# Fitting an antibody to a Clostridium sigma factor

A tryptophan stands out in the largely helical site explored here, its broad ring set among charged neighbours. It belongs to a putative sigma factor from Clostridium, the target for a series of antibody Fv variants.

Target sequence: MISQGKLIEGMLNDYIDLENSIKNLELDIEELENYYVGISSISMGEKSSHTYKINRPTENEVLSKEEKITRLRELKRSNEIRKERIDNALNVLSDNERDVIYFKYLKYRNKSWCFVAKQMDLSEAWVRRLRDKAIDKMIPIVYPGKNELSRKIISL

Starting design: VH: EVQLVQSGAEVKKPGESLKISCKGSGYDFKKGSLGWVRQMPGKGLEWMGLIYFYRLSTEYSPSFQGQVTISADKSITTAYLQWSSLKASDTAMYYCARNSIDSSEDLASWGQGTLVTVSS VL: DIVMTQTPLSSPVTLGQPASISCRSSQSLVTYTGNTELSWLQQRPGQPPRLLIYEVSNRASGVPDRFSGSGAGTDFTLKISRVEAEDVGVYYCMQDWDDPYTFGGGTKVEIK

All structures and outcomes here are computed, not measured, with each effect inferred by comparing predicted interfaces. Each candidate is judged against the reference, the best design so far. HC and LC mark the antibody's heavy and light chains, each numbered sequentially, and residues without a chain label belong to the target.

## 1. Does the antibody bind better with LC T33Y?

No, it is predicted to bind far worse. In CDR-L1, LC T33 rests against D132 and hydrogen-bonds to it. With tyrosine, no reliable pose emerges, perhaps because the ring is too large for this close contact.

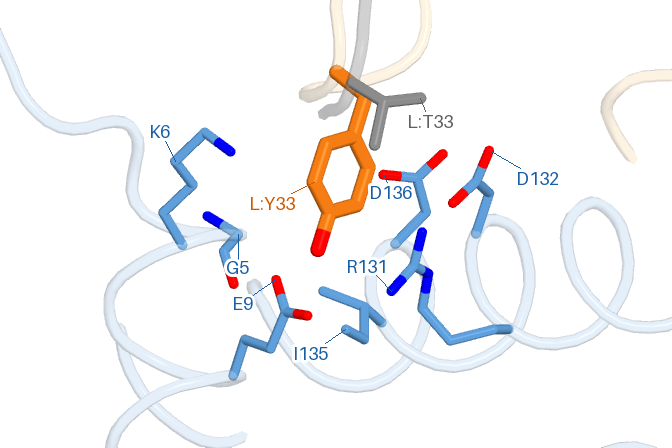
LC T33Y near D132 and D136, with the old side chain gray, the new one orange and target residues blue. Throughout, dashed lines are the polar contacts of just the one model drawn; the description keeps to bonds found in a majority of the models.

## 2. If the antibody carried HC R55Y, would binding get stronger?

No, predicted binding would weaken sharply. HC R55, in CDR-H2, forms a salt bridge with D99. A neutral tyrosine cannot supply that charge pairing, which may be why this candidate cannot be placed confidently on the target.

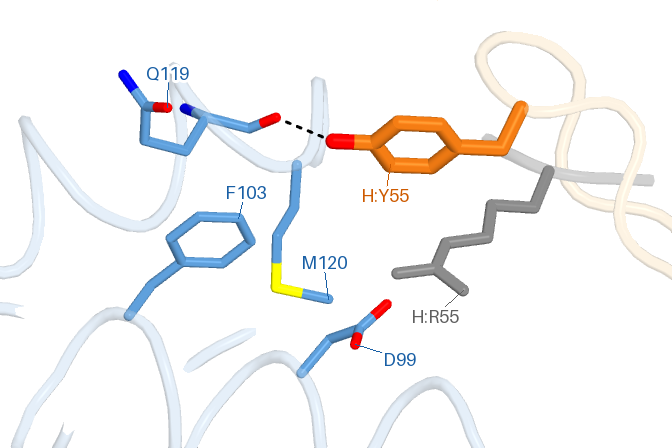
HC R55Y with target residues D99, F103, Q119 and M120.

## 3. LC E37L: good idea or bad idea for binding?

Good idea: predicted affinity rises. LC E37, in CDR-L1, forms a salt bridge with R129, which leucine only grazes. Meanwhile HC S104 gains a backbone hydrogen bond to R129, and LC Y101 loses its hydrogen bond to K133.

Why might losing a salt bridge help? R129 already pairs with HC D106 and LC D96, so the replacement may relieve a crowd of negative charges. This candidate becomes the reference.

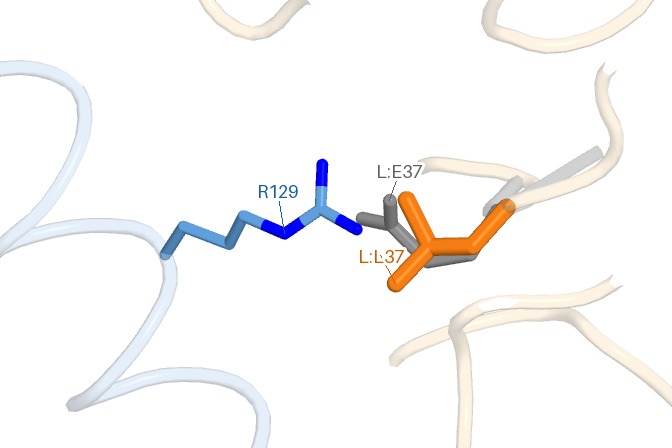
LC E37L beside target R129.

## 4. Is binding impaired by HC R55H/LC Y32H?

Yes, modelled binding is badly impaired. In the reference, HC R55 pairs with D99, while LC Y32, in CDR-L1, nestles among G5, E9, D132, I135 and D136 and hydrogen-bonds to E9 and R131. The candidate has no trustworthy pose. Histidine is shorter than either residue and mostly uncharged, but the blame cannot be divided.

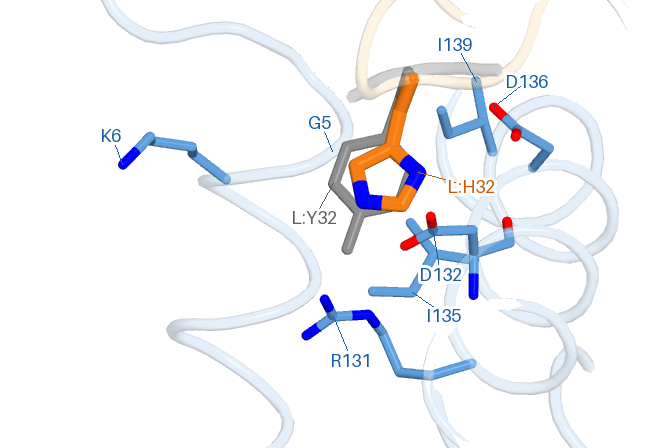
LC Y32H with target residues including G5, R131, D132 and I135.

## 5. Any binding benefit from HC Y52P?

None; it is a large predicted liability. HC Y52, in CDR-H2, lies against N96, L122 and L130. Proline removes the aromatic ring and constrains the backbone, and either change could explain why the modelled pose becomes uncertain.

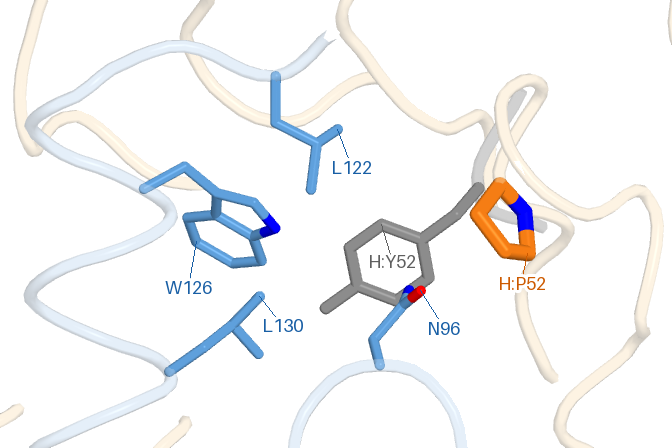
HC Y52P with target residues N96, L122, W126 and L130.

## 6. Is LC T31K/Y32W predicted to be the better binder?

No, it is predicted to be worse. In CDR-L1, LC K31 turns a marginal contact with D132 into a salt bridge. LC W32 keeps much of the tyrosine's packing but lacks its hydrogen bonds to E9 and R131, and LC T33 loses its bond to D132. These losses may outweigh the gains, which include new contacts from HC K31.

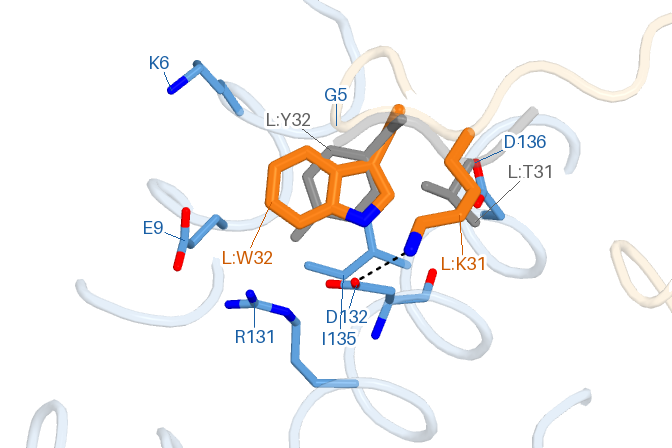
LC T31K/Y32W with target residues including E9, R131, D132 and D136.

## 7. Does the antibody bind better with HC S103E?

No, predicted binding is about the same. HC S103, in CDR-H3, only brushes A125. The glutamate makes a backbone hydrogen bond to W126, while LC Y32 loses its packing against E9, possibly an even trade. The reference stays.

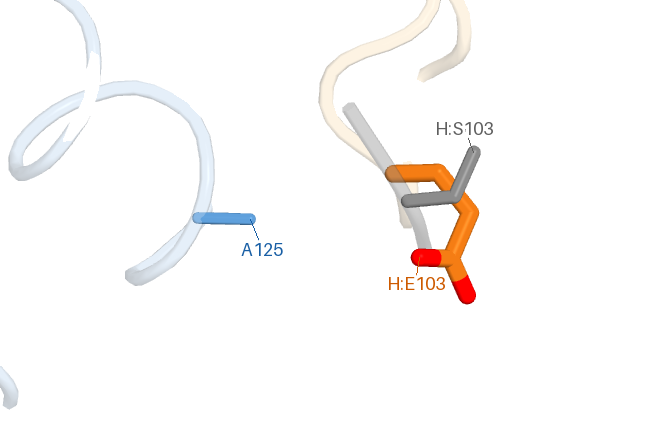
HC S103E beside target A125.

## 8. Would HC K31D make binding stronger?

No, binding is expected to weaken instead. HC K31, in CDR-H1, leans on D121, whereas aspartate hardly reaches D121 or L122. Placing one acid near another is a plausible cost. Contacts shift elsewhere too: HC Y52 leaves L130, and K137 switches partners from LC D99 to LC D98.

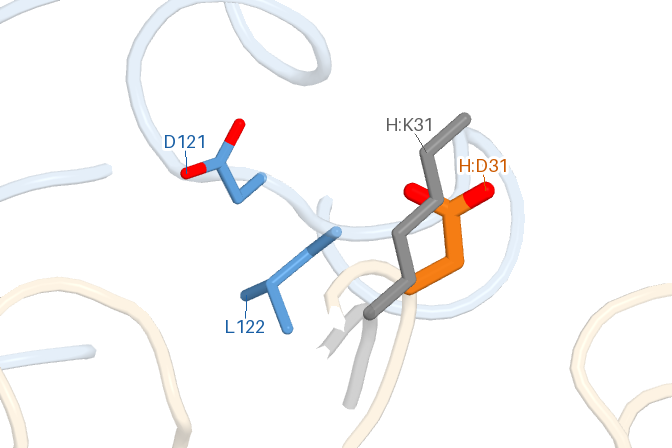
HC K31D with target residues D121 and L122.

## 9. Is HC D106L a good or bad idea for binding?

A good one, as computed affinity rises. HC D106, in CDR-H3, touches W126 and forms a salt bridge with R129. Leucine gives up the bridge but keeps the tryptophan contact, where a nonpolar side chain probably suits the ring better. New hydrogen bonds also link the backbones of HC G32 and D121, and HC E59 to N96. The replacement joins LC E37L in the reference.

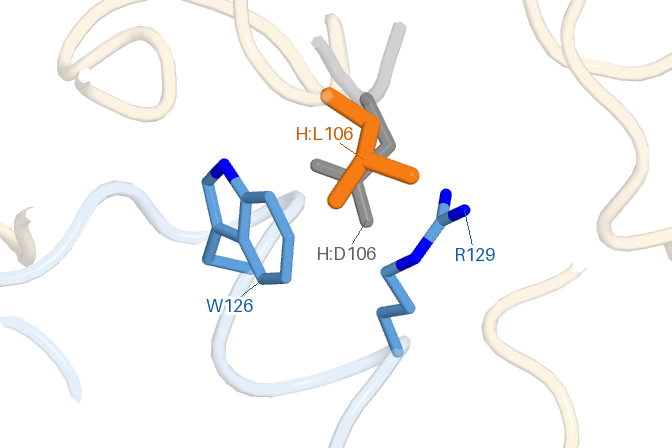
HC D106L with target residues W126 and R129.

## 10. Does LC T31S/Y32F impair binding?

Yes, severely, according to the prediction. LC S31 still contacts D132, and LC F32 packs much as tyrosine does, but without a hydroxyl it loses the hydrogen bonds to E9 and R131. LC L37 also slips away from R129 and K133, and LC D96 loses its salt bridge to K133. The hydroxyl is a natural suspect, though neither replacement is tested alone.

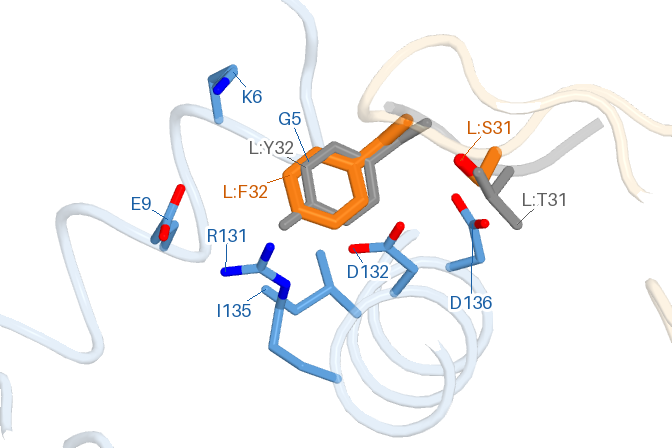
LC T31S/Y32F with target residues including G5, E9, R131 and D132.

## 11. Is there any binding benefit from HC S103E/LC W97Y?

Yes, there is a predicted benefit. In the current reference, HC S103 makes a backbone hydrogen bond to W126. Glutamate instead lies against W126 and S123, hydrogen-bonding to both the side chain and backbone of S123. In CDR-L3, LC Y97 keeps the tryptophan's contact with D136 and adds a hydrogen bond. Nearby, HC Y52 gains a hydrogen bond to W126 and HC D102 a backbone one to S123, while HC N99 leaves W126.

HC S103E alone makes little difference in candidate 7, but that design lacks HC D106L, so the credit stays with the pair. Both enter the reference.

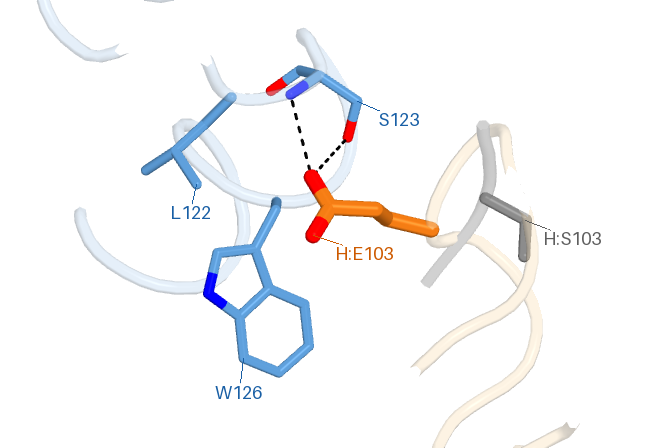
HC S103E with target residues L122, S123 and W126.

## 12. Is the HC Y52I variant predicted to bind better?

No, it is predicted to bind worse. Isoleucine retains the contact with N96 but loses the tyrosine's packing against L122 and its hydrogen bond to W126. Together with the proline result, this suggests that the position benefits from a long aromatic side chain.

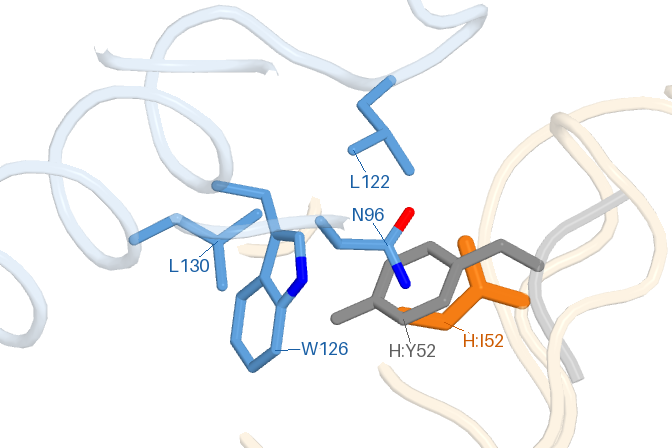
HC Y52I with target residues N96, L122, W126 and L130.

## 13. Does LC V30L help the antibody bind?

No, modelled binding is about the same. Both valine and leucine merely skim D136 from CDR-L1, so the extra carbon probably has little to act on. HC Y54 picks up a contact with Q119, but the reference is unchanged.

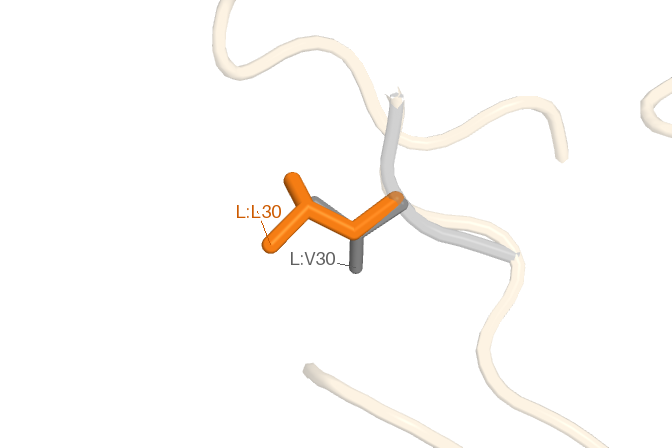
LC V30L, with no target residue close enough to draw.

## 14. With HC E59I/LC D96S, would binding get stronger?

No, it would weaken, the prediction says. HC E59, in CDR-H2, hydrogen-bonds to S94 and N96, while LC D96, in CDR-L3, forms salt bridges with R129 and K133. Neither new residue holds a stable target contact, and LC D99 moves from K137 to K133. At least one of the replaced acids seems to matter.

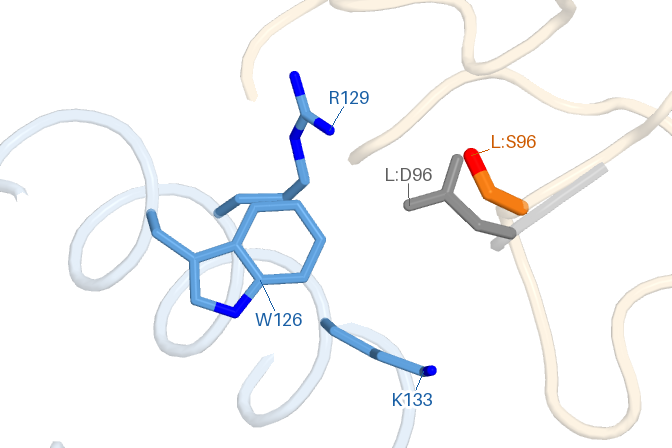
LC D96S with target residues W126, R129 and K133.

## 15. HC G32L/D102Y: good or bad for binding?

Bad: predicted binding drops. Leucine in CDR-H1 loses the backbone hydrogen bond between HC G32 and D121. Tyrosine in CDR-H3 loses the backbone bond from HC D102 to S123 and scarcely meets A125. HC E103 also lets go of S123. Added bulk at either position may displace these loops, and the reference stands.

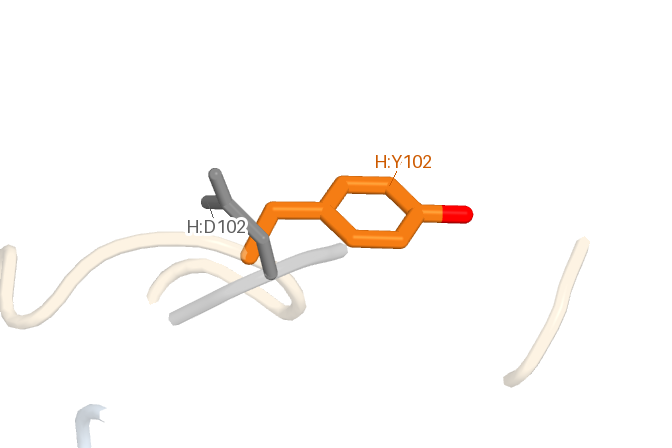
HC D102Y, with no target residue near enough to show.

## What this target wants from a binder

The best design is candidate 11, which carries HC S103E/D106L and LC E37L/W97Y. It is predicted to bind far better than the start, with a confidently modelled interface.

Final design: VH: EVQLVQSGAEVKKPGESLKISCKGSGYDFKKGSLGWVRQMPGKGLEWMGLIYFYRLSTEYSPSFQGQVTISADKSITTAYLQWSSLKASDTAMYYCARNSIDESELLASWGQGTLVTVSS VL: DIVMTQTPLSSPVTLGQPASISCRSSQSLVTYTGNTLLSWLQQRPGQPPRLLIYEVSNRASGVPDRFSGSGAGTDFTLKISRVEAEDVGVYYCMQDYDDPYTFGGGTKVEIK

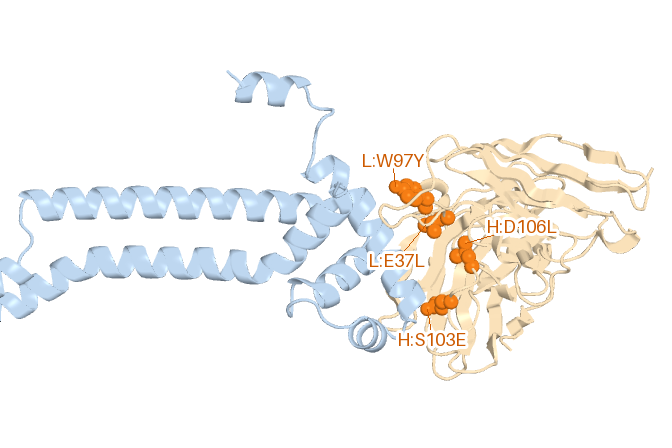
The final complex, with the target pale blue, the antibody pale orange and side chains that differ from the start as orange spheres.

On the heavy chain, the predictions favor surrounding W126 with leucine at HC 106 and tyrosine at HC 52. Glutamate at HC 103, reaching S123, is favored together with tyrosine at LC 97, reaching D136. The target's acids suit basic partners, with HC R55 at D99 and HC K31 beside D121.

On the light chain, they favor tyrosine at LC 32, offering a ring for packing and a hydroxyl for E9 and R131, next to a small polar LC T33 at D132. Near R129, leucine is preferred to glutamate at LC 37, while LC E55 and LC D96 supply the salt bridges.

The predictions argue against a large ring at LC 33, an acid at HC 31, enlarging HC G32 and HC D102 together, or removing both HC E59 and LC D96. Each salt bridge is best judged in its setting: R129 keeps acidic partners in the best design, but does not appear to need an acid at every position within reach.